# Point mutations in a minibinder against a Methylobacterium DUF6883 protein

Target, a DUF6883 domain-containing protein from Methylobacterium (possibly just one domain of it): MPPFISWPAGFVIPLPKLTRYLLDPNGSGASKARFFLGHGFTQDEPHVLAHELFQHTTLANFTGVRIVPHGFNMGFHGPIDTPNGAQPCVRSYWHVSSGSAAGEASFVTAYPG

Starting minibinder, 82 residues: MAEGFIRKEEIIEFLRSQLEKYRDRPFLRRAIRRMLKNPLVLFRAAGQMGRMSPEERREFEELFRDLDEFVRRVRRRRRRRR

The site combined a β-strand edge, target Thr63 to Val68, with a neighboring hydrophobic surface that included Phe62, Phe72, Met74 and Phe76. The binder's short N-terminal strand paired with that edge, and Lys8 in its first helix hydrogen-bonded to the backbone nearby. Its third helix covered the hydrophobic surface and reached the target loop around Ala102.

Nothing was tested at the bench, so all structures and binding effects here are computed. Each variant was made from, and compared with, the current lead, initially the starting design.

## Phe5 to Asp

Changing binder Phe5 to Asp was predicted to impair binding. In the binder's strand, the ring had lain across target Thr63, Gly64, Val65 and Arg66. Aspartate formed a salt bridge with Arg66 but touched only that residue and Val65, and binder Gly4 lost its backbone hydrogen bond to target Ile67. An exposed ion pair was probably poor compensation for the ring's broad coverage.

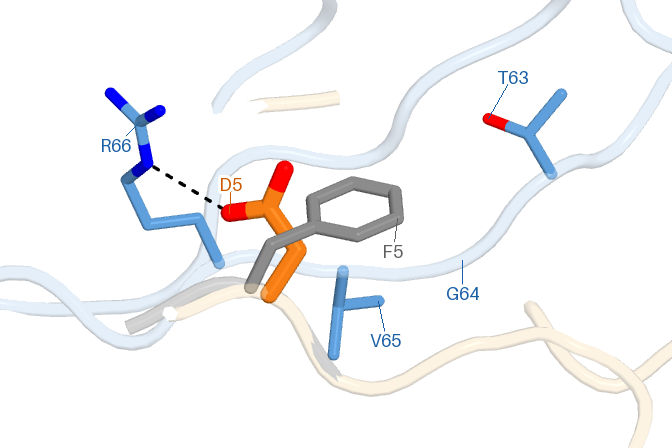
Binder Phe5 to Asp beside target Thr63 to Arg66, with the old side chain gray, the new one orange and target residues blue. Each close-up shows one of several predicted models, with close polar atoms joined by dashes; the text follows the consensus of the predictions, so the two can differ.

## Leu40 to Met

The modelled interface improved with Leu40 to Met, and this variant became the current lead. Both side chains reached from the third helix to target Phe62, Met74 and Phe76. Elsewhere, binder Arg44 gained contact with target Met74 and binder Val71 with target Phe72, while binder Pro39 eased away from target Leu59. The flexible, unbranched methionine may have fitted the same hydrophobic patch more comfortably.

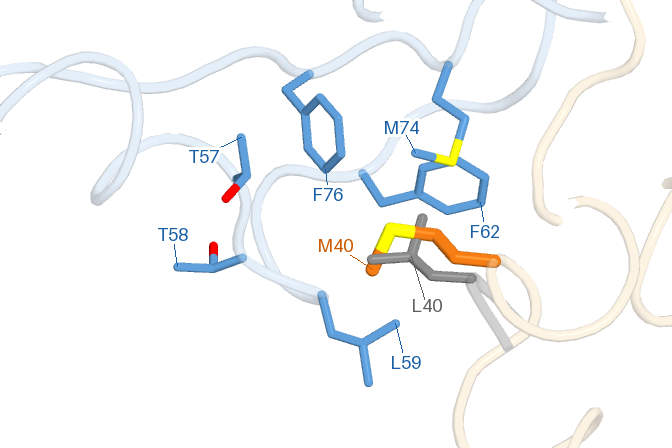
Binder Leu40 to Met, with target residues including Phe62, Met74 and Phe76.

## Gln48 to Ala

Gln48 to Ala was expected to enhance affinity, and it was carried forward alongside Met40. From the third helix, glutamine had hydrogen-bonded to the backbone of target Ala102 and rested against Gly103. Alanine only grazed the loop from Ser100 to Gly103. Lost contacts do not explain a gain, though alanine's helix propensity and small size may have helped.

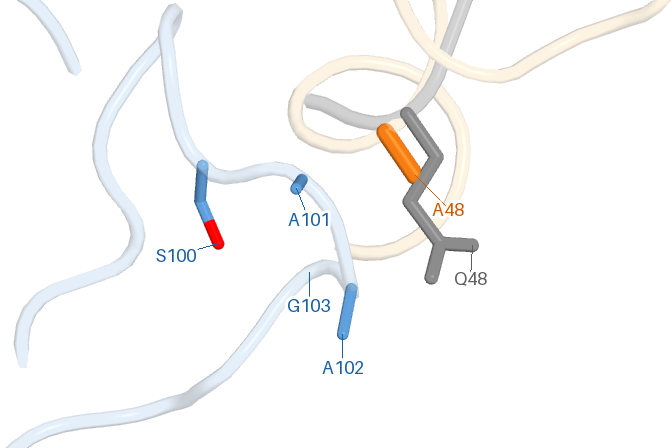
Binder Gln48 to Ala beside the target loop from Ser100 to Gly103.

## Phe5 to Asp, with Met40 and Ala48

On this background, Phe5 to Asp ranked far lower than the current lead. Aspartate again formed a salt bridge with target Arg66, but kept none of the ring's packing against Thr63, Gly64 and Val65. Leaving that stretch uncovered was the likely cost.

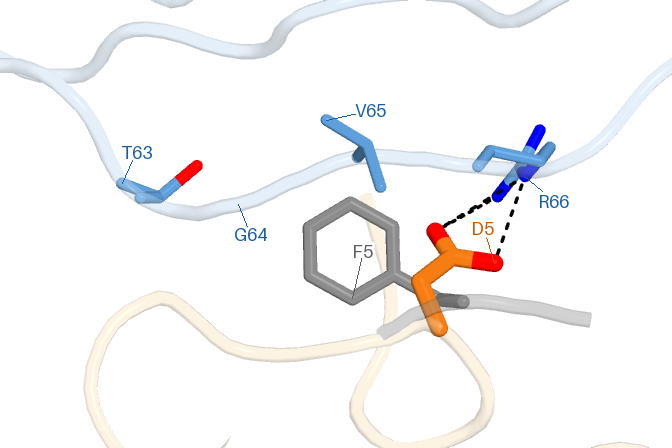
Binder Phe5 to Asp, with target Thr63, Gly64, Val65 and Arg66.

## Met1 to Lys

The calculation strongly disfavored Met1 to Lys. Neither residue, at the binder's N-terminal tip, touched the target consistently. Binder Arg44 lost its hydrogen bond to the backbone of target Gly10 and its packing on Met74, but the contacts did not show how so distant a mutation could cause this.

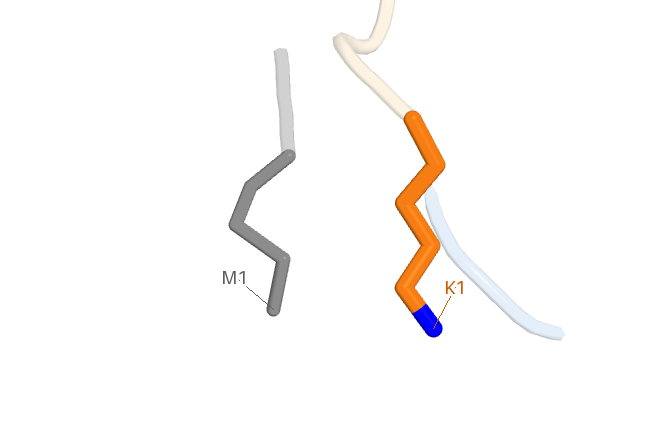
Binder Met1 to Lys, with the old binder overlaid on the new pose and no target residue near enough to draw.

## Phe43 to Leu

Phe43 to Leu was expected to reduce affinity greatly. This third-helix ring had sat against target Val65 and Phe72. Leucine kept Phe72 but traded Val65 for Phe11, Met74, Val96 and Ala105. Binder Glu3 gained a backbone hydrogen bond to target Arg66, while binder Arg44 lost its links to target Ala9 and Met74, and binder Val71 left target Phe72. This suggested that the binder had shifted, and that touching more residues did not make a better fit.

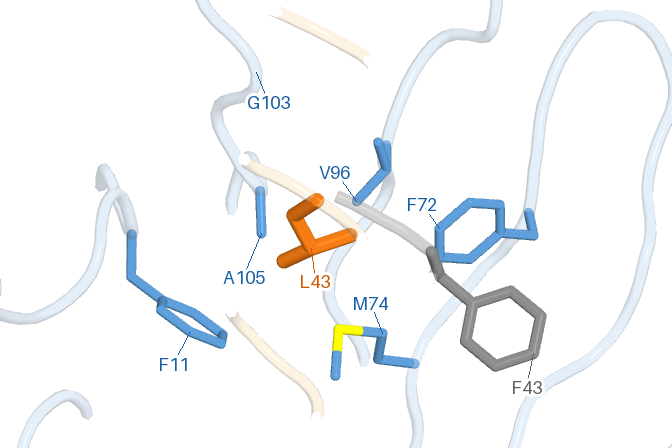
Binder Phe43 to Leu, with the old binder overlaid on the new pose, near target Phe11, Phe72, Met74, Val96 and Ala105.

## Lys37 to Phe

With Lys37 to Phe, the modelled interface deteriorated. Old and new side chains alike only brushed target Leu59 from the second helix. Binder Asn38 and Met40 gained contact with Leu59, but binder Arg44 came off target Met74. The added ring apparently found little to bury itself against.

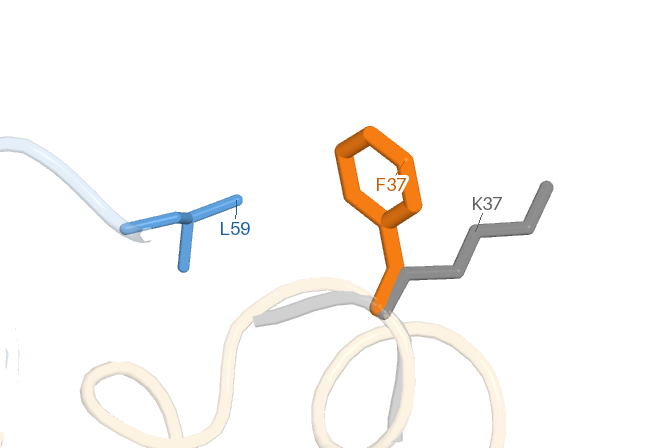
Binder Lys37 to Phe next to target Leu59.

## Phe43 to Tyr

Phe43 to Tyr ranked far lower, and the complex could not be modelled reliably. There were thus no new contacts to compare with the old ones at target Val65 and Phe72. A hydroxyl may have been hard to accommodate in that nonpolar spot. Together with the leucine result, this pointed to a need for phenylalanine's particular shape and chemistry.

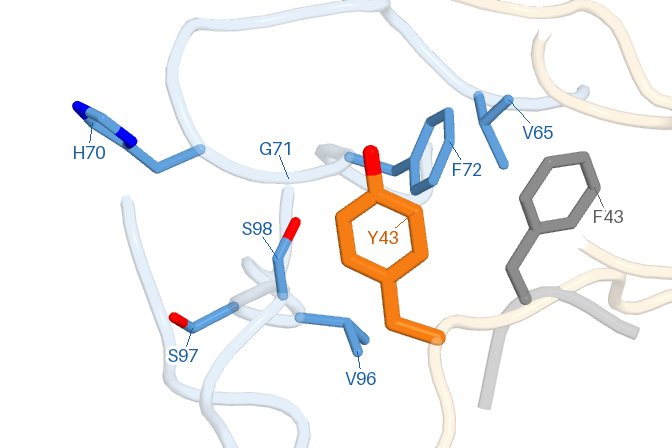
Binder Phe43 to Tyr, placed on the earlier design's pose, with target residues including Val65, Phe72 and Val96.

## Pro39 to His

Pro39 to His was predicted to impair binding severely. Proline had made only glancing contact with target Leu59 and Phe62, and the histidine variant gave no trustworthy pose. Proline often suits the beginning of a helix, so it may have mattered more for shaping the third helix than for touching the target.

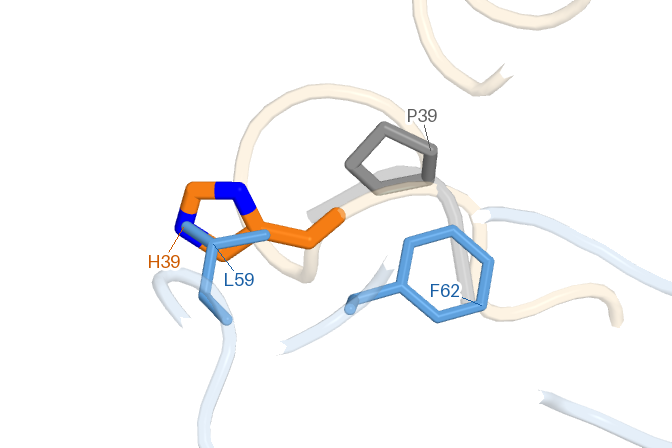
Binder Pro39 to His, placed on the earlier design's pose, beside target Leu59 and Phe62.

## Val74 to Ile

The calculation disfavored binder Val74 to Ile, in the fourth helix. Neither side chain held a steady target contact, but nearby binder Val71 lost its packing on target Phe72. The extra carbon may have nudged the helix, although the contacts left the cause unclear.

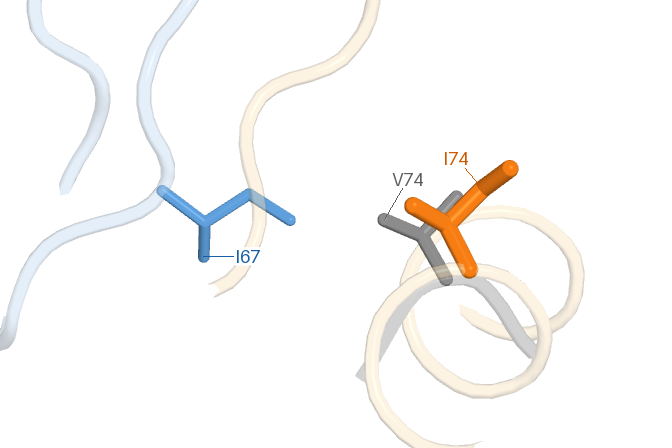
Binder Val74 to Ile near target Ile67.

## Lys8 to Arg

Lys8 to Arg was expected to reduce affinity. Arginine kept the packing on target Phe62 and the backbone pairing with Thr63, but its side chain hydrogen-bonded to the backbone of Leu59 instead of Phe62. Binder Arg44 also lost its contacts with target Gly10 and Met74. Charge alone seemed insufficient, and lysine's compact tip may have suited these carbonyls better.

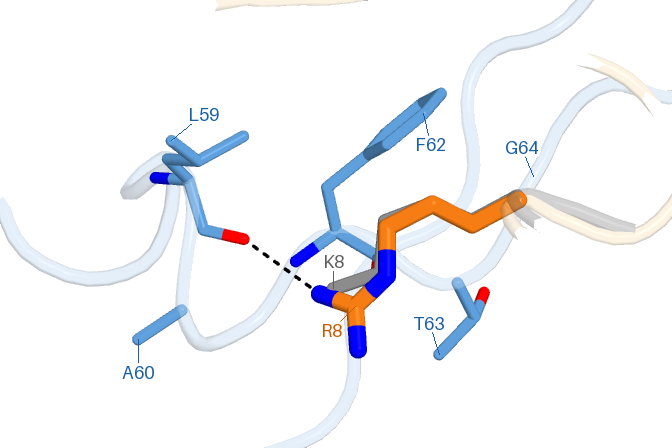
Binder Lys8 to Arg, with target residues including Leu59, Phe62 and Thr63.

## Ala48 to Phe

Ala48 to Phe ranked lower than the current lead. The ring packed on target Ala102, where alanine had merely skimmed the loop. As with glutamine, more contact came with a poorer prediction, suggesting that this loop offered no useful pocket for a large side chain.

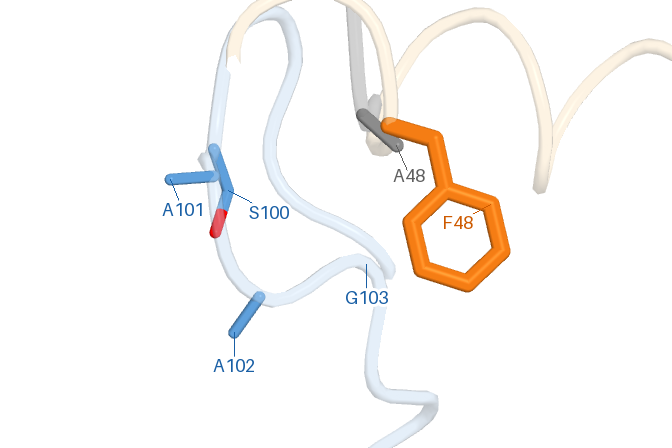
Binder Ala48 to Phe beside target Ser100, Ala101, Ala102 and Gly103.

## Arg75 to Asp

The modelled interface deteriorated when binder Arg75 became Asp. Arginine had reached from the fourth helix to lie against target Ile67, whereas aspartate made no lasting contact. Binder Val71 also lost target Phe72. Arginine's long aliphatic stem probably supplied packing that a short carboxylate could not, though the charge reversal may have contributed.

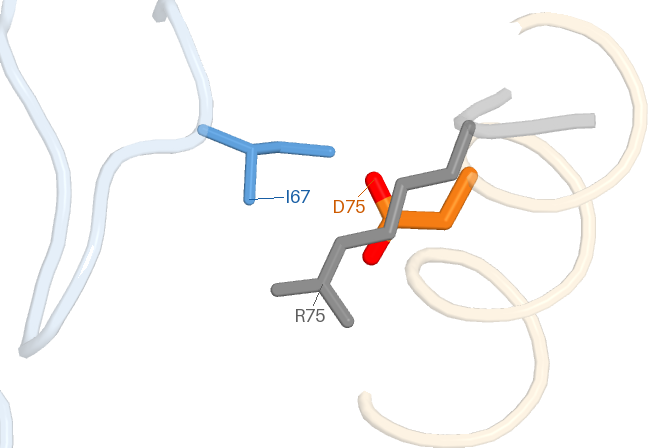
Binder Arg75 to Asp near target Ile67.

## Met40 to Ile

Met40 to Ile was strongly disfavored by the calculation. Isoleucine still touched target Phe62, Met74 and Phe76, but binder Arg44 lost its hold on target Gly10 and Met74. Since methionine, leucine and isoleucine all met the same three residues, shape was the likely distinction. Branching close to the backbone may have seated the helix less well.

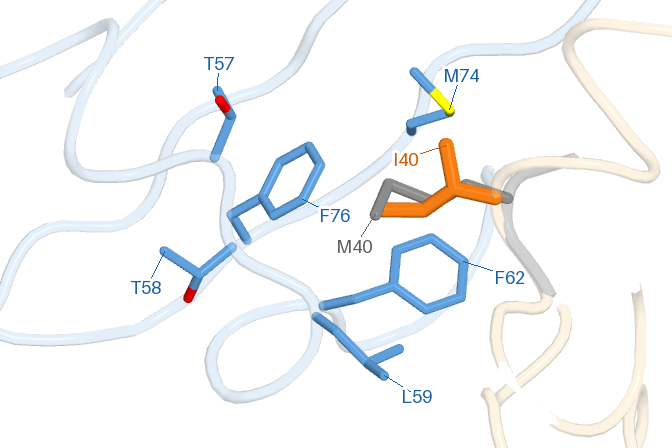
Binder Met40 to Ile, with target residues including Phe62, Met74 and Phe76.

## Phe5 to Tyr

Phe5 to Tyr was predicted to impair binding. Tyrosine kept the packing on target Gly64, Val65 and Arg66, and replaced that on Thr63 with hydrogen bonds to Thr63 and the Gly64 backbone. Such bonds must repay the cost of removing water from both partners. As with aspartate, polar interactions appeared to be worth less here than a wholly nonpolar ring.

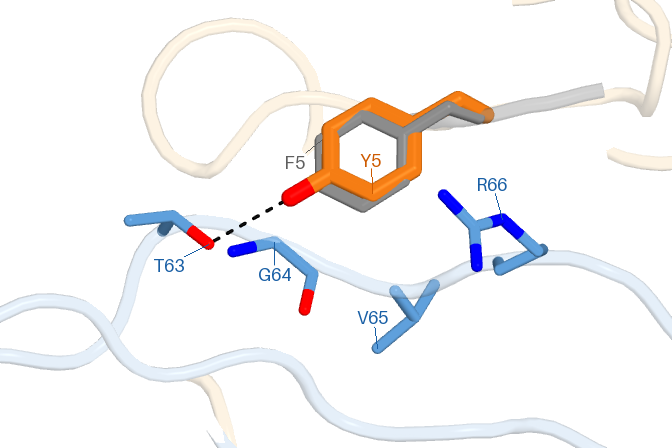
Binder Phe5 to Tyr over target Thr63 to Arg66.

## Lys8 to Val

Lys8 to Val ranked far lower, leaving no dependable model of the complex. Lysine had both packed on target Phe62 and hydrogen-bonded to its backbone. Valine is short and has no side-chain donor, so it presumably could not fill that double role.

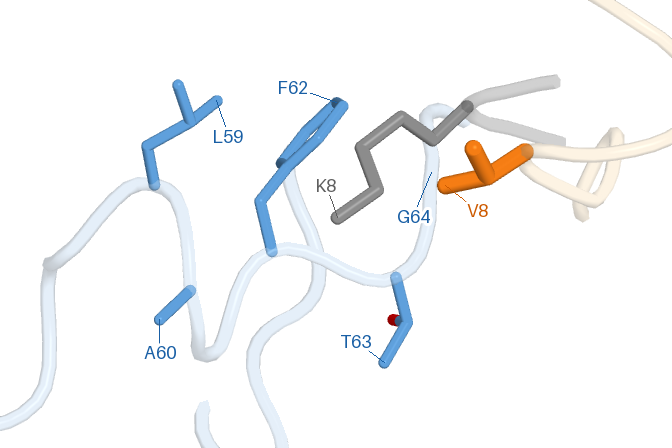
Binder Lys8 to Val, with target residues including Leu59, Phe62 and Thr63.

## Arg44 to Phe

Arg44 to Phe was predicted to improve binding, and it joined Met40 and Ala48 in the current lead. From the third helix, arginine had hydrogen-bonded to the backbones of target Ala9, Gly10 and Gly103 and leaned on Met74. Phenylalanine gave up those bonds and packed against Phe11, Met74 and Ala105. Binder Met40 also gained contact with target Leu59, and binder Arg51 formed a hydrogen bond to the backbone of target Ala102. Covering this hydrophobic patch probably paid better than tethering a flexible, charged side chain around its rim.

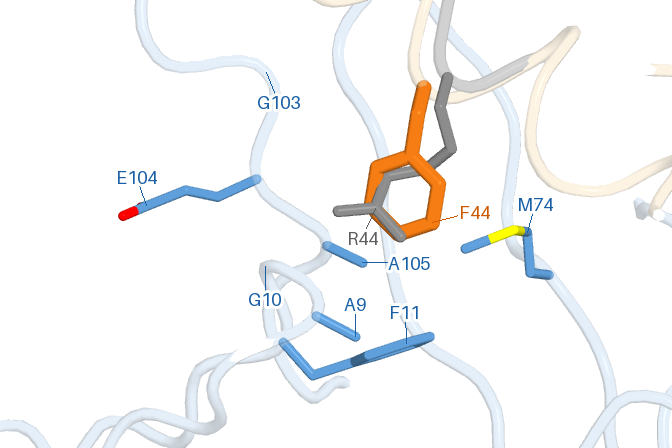
Binder Arg44 to Phe, with target residues including Ala9, Gly10, Phe11, Met74, Gly103 and Ala105.

## Phe5 to Asp, with Met40, Phe44 and Ala48

Here Phe5 to Asp was expected to reduce affinity. Of the ring's partners from target Thr63 to Arg66, aspartate kept only Arg66, without a salt bridge. Binder Phe44 gained contact with target Gly10, but binder Glu3 and Val74 lost their contacts with target Ile67, and binder Val71 left target Phe72. The ring seemed to support packing beyond its own position.

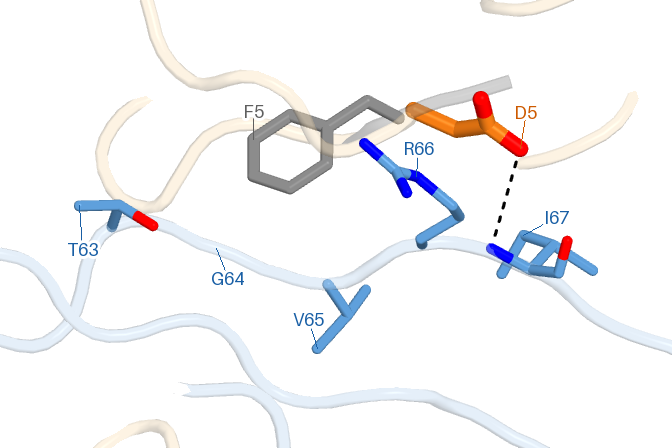
Binder Phe5 to Asp, with target Thr63 to Ile67.

## Lys8 to Phe

Lys8 to Phe ranked far lower, and no convincing bound arrangement emerged. In the current lead, lysine hydrogen-bonded to the backbones of target Leu59 and Phe62, which a phenyl ring cannot do. Taken with arginine and valine, this suggested that the position needed a slender side chain ending in a hydrogen-bond donor.

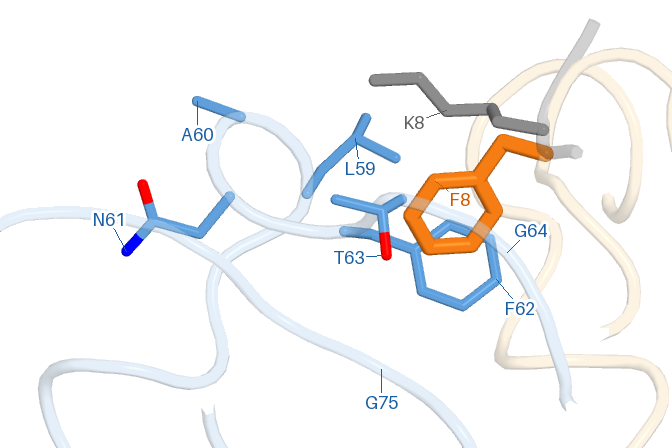
Binder Lys8 to Phe, placed on the earlier design's pose, with target residues including Leu59, Phe62 and Thr63.

## The resulting design

The best design combined Leu40 to Met, Gln48 to Ala and Arg44 to Phe, all in the third helix. It ranked far higher than the starting design, and its interface was predicted with confidence.

Final sequence: MAEGFIRKEEIIEFLRSQLEKYRDRPFLRRAIRRMLKNPMVLFFAAGAMGRMSPEERREFEELFRDLDEFVRRVRRRRRRRR

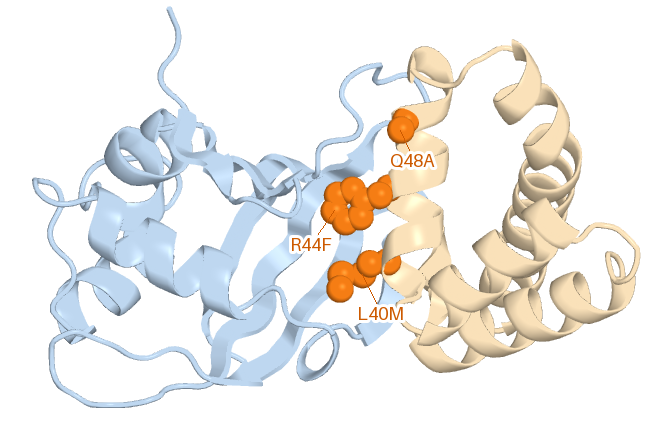
The final complex, with the target pale blue, the binder pale orange and the side chains that differ from the start as orange spheres.

## What this target wants from a binder

The predictions favored a binder strand paired with the target's edge, through backbone bonds from binder residues 3, 4 and 6 to target Ile67 and Val65. Binder Phe5 was preferred over aspartate or tyrosine for covering target Thr63 to Arg66. At the strand's end, binder Lys8 was the best option tried for meeting the backbone of target Leu59 and Phe62.

On the third helix, the calculation favored closely fitting hydrophobic side chains: Met40 against target Leu59, Phe62, Met74 and Phe76, Phe43 against Val65 and Phe72, and Phe44 against Phe11, Met74 and Ala105. It also preferred keeping binder Pro39, a small residue at 48 and a long side chain such as Arg75 over target Ile67.

The predictions argued against polar groups on the rings at binder positions 5 and 43, β-branching at 40, and added aromatic bulk at peripheral positions 37 and 48. Even changes at binder Met1 and Val74, which then had no steady target contact, were disfavored. Extra hydrogen bonds or neighbors were a poor guide on their own, and the modelled gains seemed to come from matching each side chain's shape and polarity to the surface beneath it.